# A minibinder on the helical face of an enterococcal BlaI/MecI/CopY regulator

The surface covered by this binder belongs to a BlaI/MecI/CopY family transcriptional regulator from Enterococcus. It is mostly helical: a stretch near the N-terminus mixes charged side chains with tyrosines and isoleucine, while later helices contribute phenylalanines and aliphatic residues. The 94-residue minibinder meets it chiefly through its first and third helices.

Target sequence: MELTKIEYRIMIAFYEQNNLLTKVSFLEKYPEFKGNTVYLTIDRLVDKNYLEVLVDKKKSKQCSYKVKHSFSEFFSLLIGKSAVSNLVNRTIRESCDAEYLDFLSKLVQSSKKKISDD

Starting binder sequence: SREALLAVIAFGLGYFGAKRDEMLATRERPGSKKVVKDFKKPFKKLKKLYKRVKNDPNVNIKAAAAEFEKIGMQLFKIKVKFIELEDAEAAANQ

Co-folded model of the target and the binder:
Amino acid sequence: MELTKIEYRIMIAFYEQNNLLTKVSFLEKYPEFKGNTVYLTIDRLVDKNYLEVLVDKKKSKQCSYKVKHSFSEFFSLLIGKSAVSNLVNRTIRESCDAEYLDFLSKLVQSSKKKISDD
Amino acid sequence: SREALLAVIAFGLGYFGAKRDEMLATRERPGSKKVVKDFKKPFKKLKKLYKRVKNDPNVNIKAAAAEFEKIGMQLFKIKVKFIELEDAEAAANQ
Repeated sequence: MELTKIEYRIMIAFYEQNNLLTKVSFLEKYPEFKGNTVYLTIDRLVDKNYLEVLVDKKKSKQCSYKVKHSFSEFFSLLIGKSAVSNLVNRTIRESCDAEYLDFLSKLVQSSKKKISDD
Repeated sequence: SREALLAVIAFGLGYFGAKRDEMLATRERPGSKKVVKDFKKPFKKLKKLYKRVKNDPNVNIKAAAAEFEKIGMQLFKIKVKFIELEDAEAAANQ
């Protein structure tokens, strides 16, 4: 699942800050972004499960946002199964490396085991 | 865990390796030489990180995961710059 250019930039910013941000505080730290675009894009990233919304315990009208996943999990979600398959096929065809192929095989087995344990 | 980190780094090597190949195929585009140059060092660091996590039983996994995040962020920033060059070329051509 590929992100748009603006979605990538906003996710990078959230990982750089590694903290809770409101939409207002985000724009204060990154004034180069257009306000309406950021507001809509943050909401889209919540809908896509890349950001988590947290409601302030007080009756504040501002929501706080943070990354929902570790960077490793985020990266895994981005590349998707079909993207992984395409990369593996290209690697095998163009520059076959037995050590890398063995690693990919072990990786597939590990992933199958995870699914079985569910 | 070590195995989970190795798996994610290996996926990163495959993914960004393919992106490196795309960038190399278009290196004659204005601005693309700098993108290709900027990509080389962090991608090399990713390869070294993989080998270290795989081969060194004393590696600090938490520190290695933080290093993967740092390298991955650098590579994604460069990927965004590559997309910006594609968009600029498309706009120039209408």

All structures and binding effects described here are computed, not measured. Each variant is compared with the template, the best design up to that point. Changes are always in the binder, and because they come in groups, their individual effects can only be inferred.

## The first helix and the ends of the third-helix patch

The first variant changes leucine 6 to phenylalanine and phenylalanine 16 to leucine. Both sit in the first helix, against target Phe103 and Phe75 respectively. The predicted grip on the target loosens, and the starting design remains the template. No reliable pose emerges, so contacts cannot explain the loss. The swap preserves composition, which suggests that the placement of hydrophobic bulk matters.

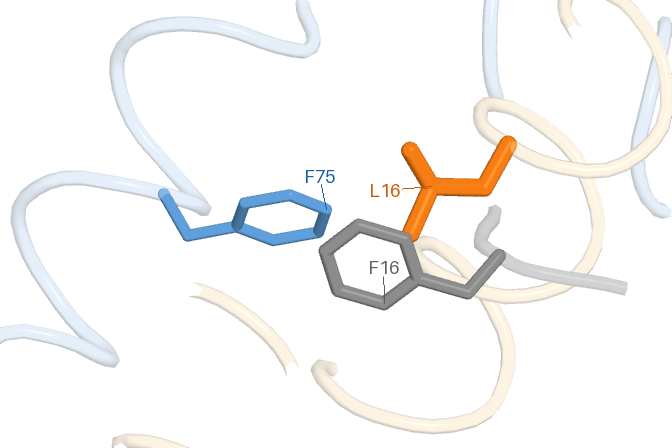
Phenylalanine 16 to leucine beside target Phe75, with the old side chain in gray, the new one in orange and the target in blue. The close-ups each come from a single predicted structure, whose polar contacts are dashed; the description keeps to bonds found in a majority of the models.

Next come tyrosine 15 to threonine and lysine 79 to tyrosine. Binder Tyr15, in the first helix, rests on target Phe75, Ile79 and Leu87. Binder Lys79, in the third, forms a salt bridge with target Glu2 and lies against target Tyr8, to which it also hydrogen-bonds. After these changes, the binder is expected to show a large loss in affinity. Its position is uncertain, but removing both a broad ring and a charge pair is a plausible cause.

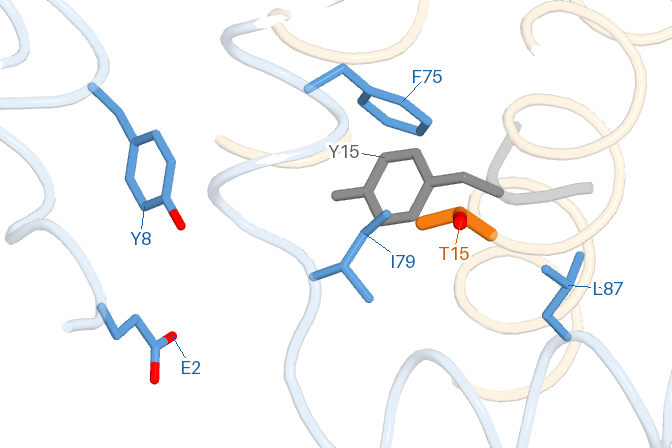
Tyrosine 15 to threonine, with target Phe75, Ile79 and Leu87.

In the third helix, glutamate 69 to lysine and isoleucine 83 to methionine alter residues that touch target Phe71 and Lys5 respectively. The double change greatly helps predicted binding and becomes the template. Binder Lys69 keeps the Phe71 contact, lies against target Tyr15 and hydrogen-bonds to its backbone, while binder Met83 reaches target Tyr8 as well as Lys5. The pose shifts, and binder Asp21 pairs with target Arg90, although this bridge comes and goes in later models. Longer, flexible side chains probably extend the patch at both ends.

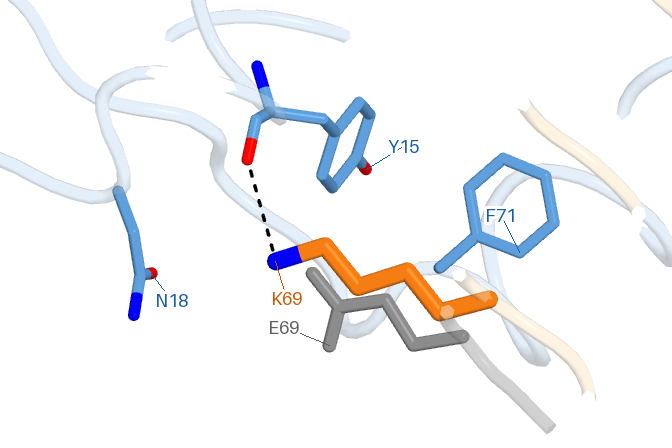
Glutamate 69 to lysine, with target Tyr15, Asn18 and Phe71.

On this template, tyrosine 15 to phenylalanine takes the hydroxyl from a ring touching target Ile79, and lysine 79 to alanine removes the partner of target Glu2 and Tyr8. For this binder, the pair severely hinders modelled binding. The complex cannot be placed with confidence. Since the ring survives, suspicion falls on the lost polar groups.

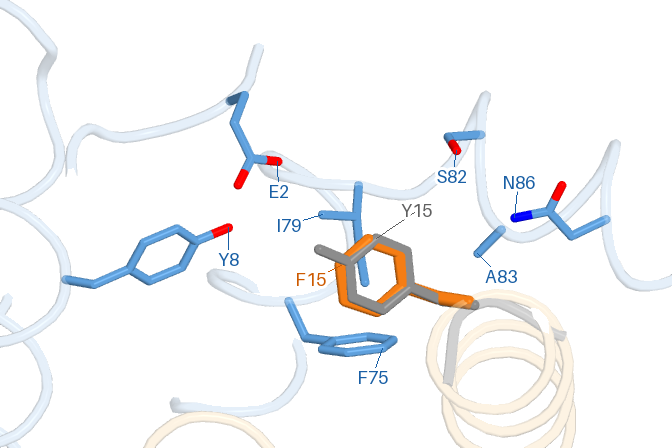
Tyrosine 15 to phenylalanine, overlaid on the template pose near target Glu2, Phe75 and Ile79.

## Around target Phe71

Glycine 72 to valine and methionine 73 to leucine lie side by side in the third helix. The glycine only grazes target Phe71, whereas the methionine spans target Ile12, Tyr15, Glu16 and Phe71. The computed grip tightens, and both changes are carried forward. Binder Val72 meets target Phe71 and Phe75, and binder Leu73 retains all the methionine's partners except Glu16. The gain may come from added nonpolar contact, from leucine having less flexibility to lose on binding, or from both.

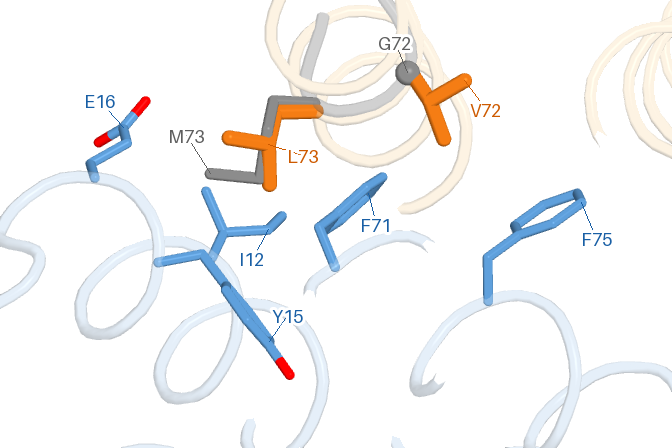
Methionine 73 to leucine and glycine 72 to valine, overlaid in the new pose with target Ile12, Tyr15, Phe71 and Phe75.

Another variant combines aspartate 21 to histidine with lysine 69 to arginine. The aspartate has no stable partner in this template, and the lysine engages target Tyr15 and Phe71. After these changes, the binder shows a predicted loss in affinity. Binder Arg69 keeps the backbone hydrogen bond and the Phe71 contact but no longer lies against target Tyr15, and binder His21 merely brushes target Arg90. The broader arginine tip may fit less well, or the negative charge near Arg90 may be missed.

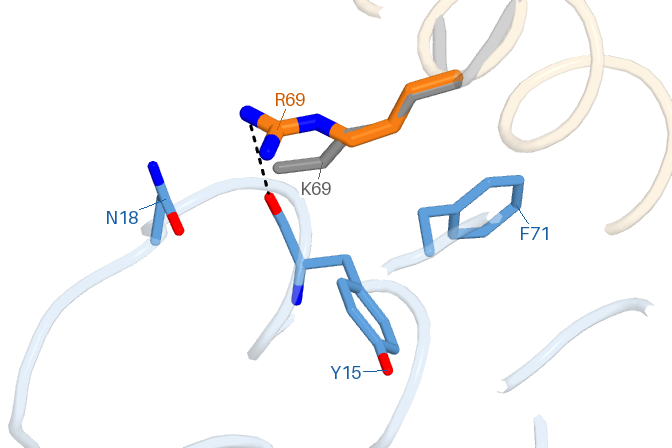
Lysine 69 to arginine, overlaid in the new pose with target Tyr15, Asn18 and Phe71.

Alanine 18 to tyrosine, phenylalanine 76 to tryptophan and lysine 77 to asparagine arrive together. The first-helix alanine makes no lasting contact. Binder Phe76 nestles among target Tyr8, Ile12, Phe71, Phe75 and Leu78, and binder Lys77 touches target Ile12 and pairs with target Glu16. The triple change badly hurts predicted binding. With no trustworthy pose, crowding by larger rings and loss of the salt bridge remain conjectures.

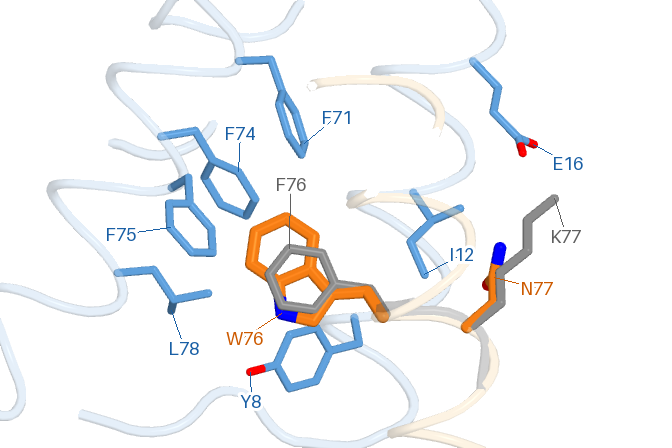
Phenylalanine 76 to tryptophan and lysine 77 to asparagine, overlaid on the template pose with target Tyr8, Ile12, Glu16 and Phe71.

## The charged rim and the nonpolar faces

Toward the end of the third helix, methionine 83 to aspartate replaces a residue lying on target Lys5 and Tyr8, and glutamate 84 to aspartate shortens the salt-bridge partner of target Arg9. For this binder, the two aspartates strongly hinder computed binding. The Arg9 bridge survives, but binder Asp83 touches only Lys5, and binder Lys79 loses its bonds to target Glu2 and Tyr8. New first-helix contacts with target Phe103 do not compensate. Even beside basic residues, reach and nonpolar surface appear to count for more than added negative charge.

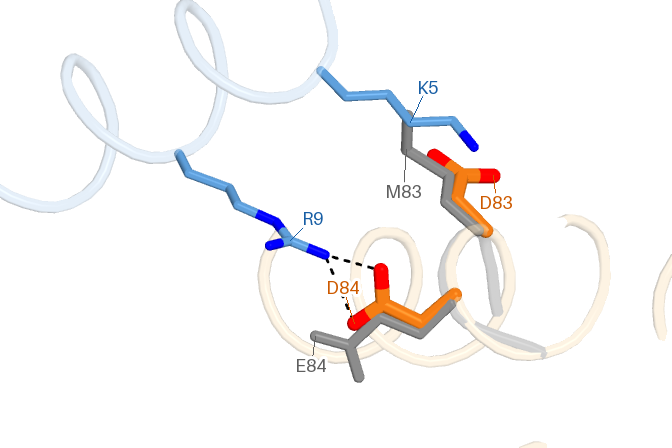
Methionine 83 and glutamate 84 to aspartate, overlaid in the new pose with target Lys5 and Arg9.

Tyrosine 50 to lysine affects a second-helix residue without a persistent target contact. With it, leucine 73 to phenylalanine enlarges the side chain facing target Ile12, Tyr15 and Phe71. The modelled grip loosens sharply, and no dependable pose is found. The ring may be too bulky for this site, although losing the tyrosine could also disturb the binder's fold.

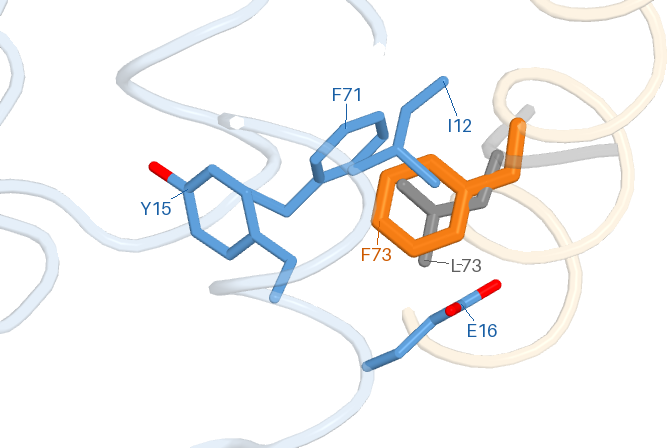
Leucine 73 to phenylalanine, with target Ile12, Tyr15, Glu16 and Phe71.

The next variant carries glycine 14 to leucine, aspartate 21 to glutamine and valine 80 to tyrosine. Only the valine has steady partners, target Lys5, Tyr8 and Arg9. After these changes, expected affinity falls far below the template's. In a shifted pose, binder Leu14 meets target Leu87, Tyr100, Phe103, Leu104 and Leu107, Gln21 grazes target Tyr100, and Tyr80 hydrogen-bonds to target Arg9. However, binder Lys77, Lys79 and Met83 lose their respective contacts with target Ile12, Glu2 and Tyr8. The new contacts seem to come at the cost of unseating the third helix.

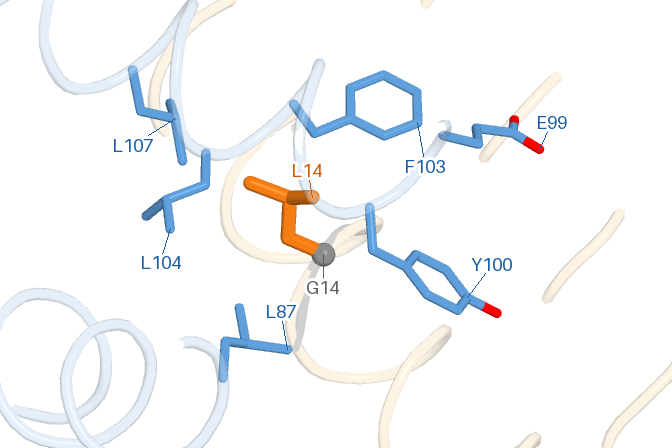
Glycine 14 to leucine, overlaid in the new pose with target Leu87, Tyr100, Phe103, Leu104 and Leu107.

Lysine 47 to leucine and phenylalanine 68 to glutamate then accompany leucine 73 to phenylalanine. The second-helix lysine has no regular partner, binder Phe68 lies on target Phe71 and Phe75, and binder Leu73 meets target Ile12, Tyr15 and Phe71. The combination greatly hurts predicted binding and leaves the pose unresolved. A carboxylate against aromatic rings is probably costly to bury, and crowding at position 73 may add to the penalty.

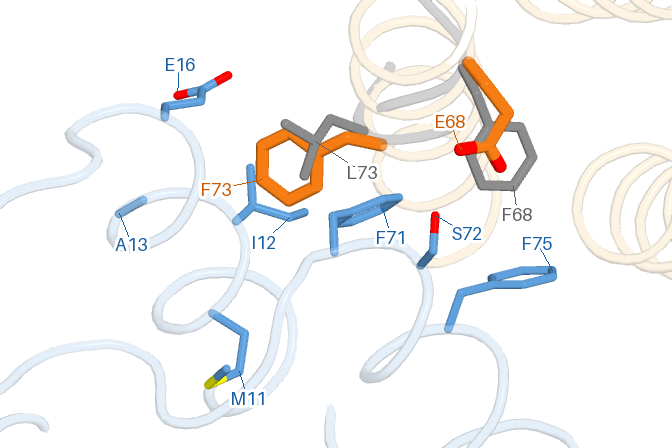
Leucine 73 to phenylalanine and phenylalanine 68 to glutamate, overlaid on the template pose with target Ile12, Phe71 and Phe75.

Phenylalanine 11 to leucine, phenylalanine 39 to valine and valine 72 to glycine each remove bulk. Binder Phe11, in the first helix, touches target Ile79; Phe39, in the second, has no steady partner; and Val72 rests on target Phe71 and Phe75. For this binder, the set helps predicted binding, and it becomes the template. Binder Leu11 skims target Phe75, Ala83 and Val84, Val39 stays out of contact, and Gly72 grazes target Phe71. Binder Tyr15 gains target Phe75, while binder Val80 loses target Lys5. These contacts explain little, though a smaller residue 11 may let the first helix settle. The valine at 72 is evidently dispensable in this setting.

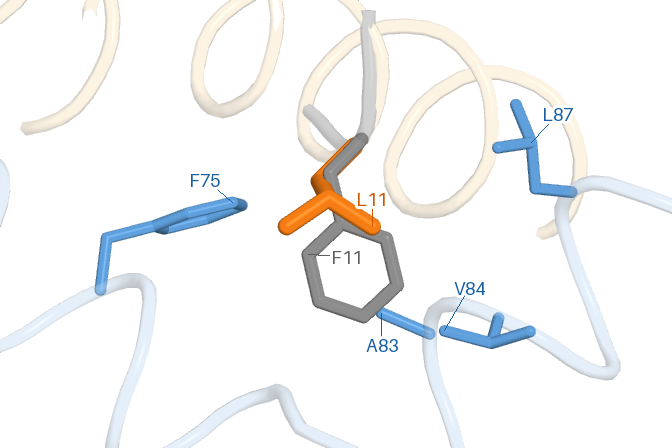
Phenylalanine 11 to leucine, overlaid in the new pose with target Phe75, Ala83, Val84 and Leu87.

## The pocket beside target Tyr8

Tyrosine 15 to phenylalanine now joins phenylalanine 76 to isoleucine and lysine 79 to leucine. Binder Tyr15 touches target Phe75 and Ile79, and binder Lys79 engages target Glu2 and Tyr8. Binder Phe76 occupies the pocket lined by target Tyr8, Ile12, Phe71, Phe75 and Leu78. The predicted grip loosens. Binder Phe15 keeps both partners and Leu11 picks up target Phe103, but Ile76 misses target Phe75 and Leu78, and Leu79 keeps only target Tyr8. The lost salt bridge, the emptier pocket and the missing hydroxyl could each contribute.

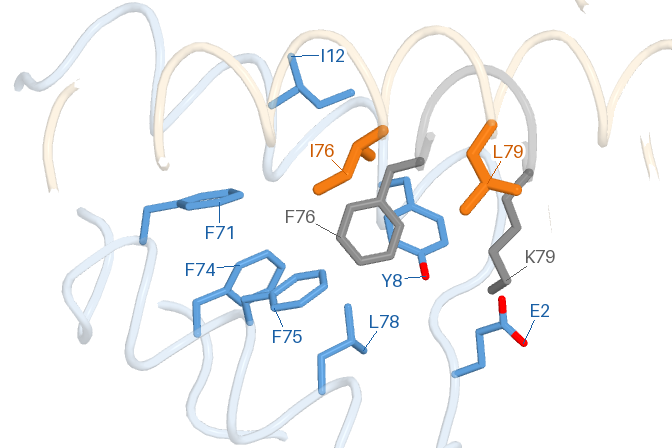
Phenylalanine 76 to isoleucine and lysine 79 to leucine, with target Glu2, Tyr8, Phe75 and Leu78.

Leucine 73 to isoleucine reshapes the residue against target Ile12, Tyr15 and Phe71, while phenylalanine 76 to tryptophan enlarges the pocket's occupant. After these changes, the binder shows a large computed loss in affinity. Binder Ile73 touches only target Tyr15 and Glu16, Trp76 trades target Phe75 for Phe74, and binder Lys79 leaves target Tyr8. Branching close to the backbone and a larger ring probably distort the fit.

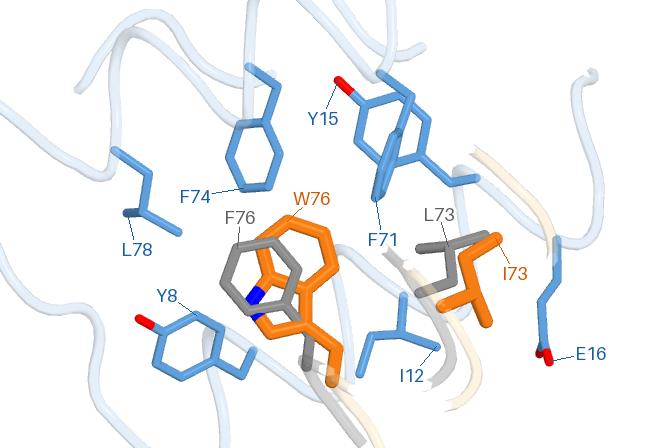
Phenylalanine 76 to tryptophan and leucine 73 to isoleucine, with target Tyr8, Ile12, Tyr15, Phe71 and Phe74.

A further variant changes phenylalanine 76 to leucine, lysine 79 to leucine and phenylalanine 82 to tyrosine. These affect the pocket's occupant, the partner of target Glu2 and Tyr8, and a residue with no stable contact. The combination hurts modelled binding. Binder Leu76 retains target Tyr8, Ile12 and Phe71, Leu79 only brushes its former partners, and Tyr82 remains unengaged. Binder Tyr15 leaves target Phe75 and hydrogen-bonds to target Glu2, which may be a poor substitute for the salt bridge.

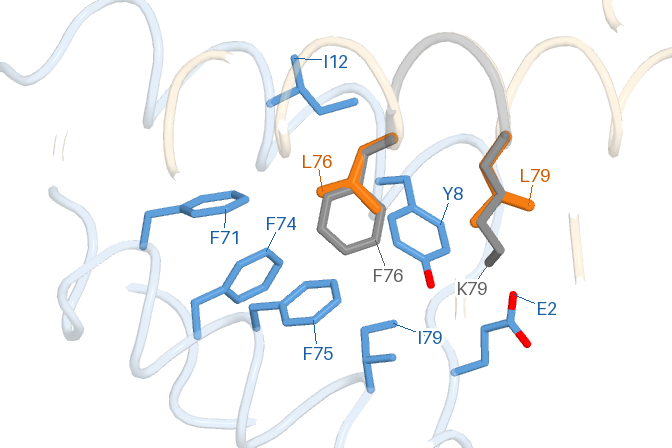
Phenylalanine 76 and lysine 79 to leucine, with target Glu2, Tyr8, Ile12 and Phe71.

Phenylalanine 76 to leucine, in the same pocket, is next paired with glutamate 28 to arginine, at a loop position without a target partner. For this binder, the pair is predicted to be roughly binding-neutral, and the template stays. Binder Arg28 makes no steady contact, and Leu76 again gives up target Phe75 and Leu78. Unless the loop change compensates, leucine is adequate here, which points to removal of binder Lys79 as the likelier cause of the preceding loss.

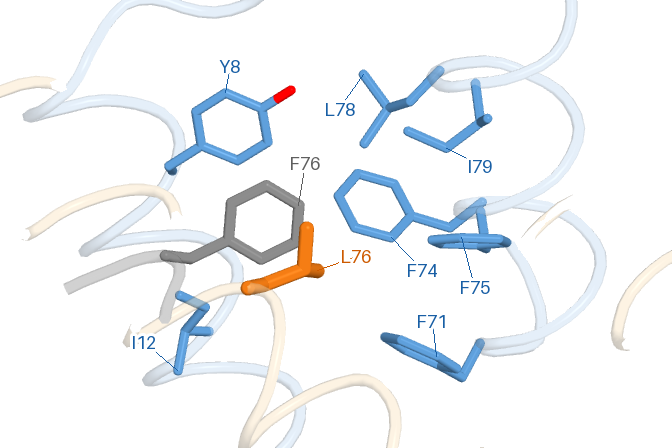
Phenylalanine 76 to leucine, with target Tyr8, Ile12, Phe71, Phe75 and Leu78.

## The periphery near target Arg90

Arginine 20 to lysine, in the first helix, and arginine 27 to phenylalanine, in the following loop, replace residues with no lasting hold on the target. The predicted grip neither tightens nor loosens appreciably, and the changes are not kept. Neither new side chain engages the target, which probably explains the indifference despite small contact shifts elsewhere.

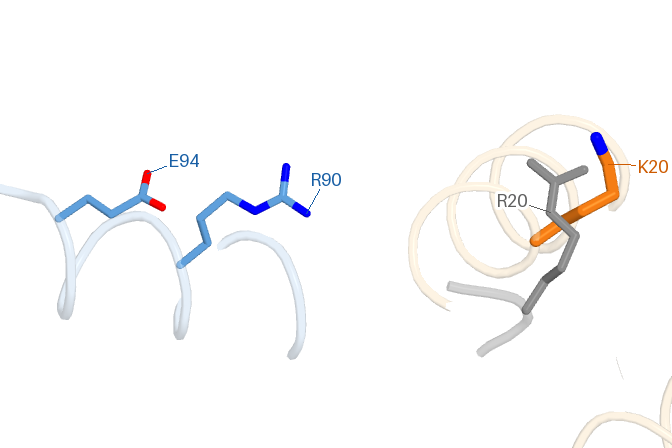
Arginine 20 to lysine, with target Arg90 and Glu94.

## The interface as a whole

The best design carries phenylalanine 11 to leucine, phenylalanine 39 to valine, glutamate 69 to lysine, methionine 73 to leucine and isoleucine 83 to methionine, with position 72 back at glycine. Its predicted binding is far better than that of the starting design, and its interface is modelled with confidence.

Final binder sequence: SREALLAVIALGLGYFGAKRDEMLATRERPGSKKVVKDVKKPFKKLKKLYKRVKNDPNVNIKAAAAEFKKIGLQLFKIKVKFMELEDAEAAANQ

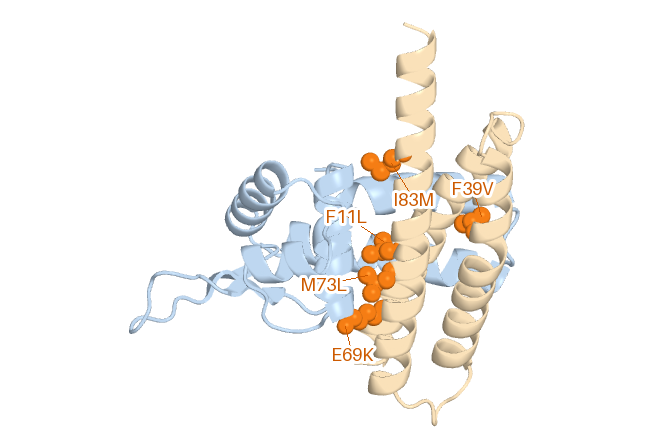
The final complex, with the target in pale blue, the binder in pale orange and side chains that differ from the start as orange spheres.

The predictions favor a third helix with a nonpolar center, where binder Phe68, Leu73, Phe76 and Val80 cover target Tyr8, Ile12, Phe71 and Phe75. Leucine appears tolerable at 76, and position 72 needs no side chain. Long, flexible residues suit the ends, with Lys69 and Met83 favored as a pair. Around the rim, binder Lys77, Lys79, Glu84 and Asp87 complement target Glu16, Glu2, Arg9 and Lys5 respectively, while first-helix Tyr15 and Phe16 add aromatic cover over target Phe75.

The predictions disfavor every variant that replaces binder Lys79 or Tyr15. They also weigh against those with tryptophan at 76, phenylalanine or isoleucine at 73, acids at 68 or 83, or added bulk at 14 and 80, although none of these changes is tested alone. Overall, they favor keeping the third helix seated and its charges paired over adding contacts that displace it.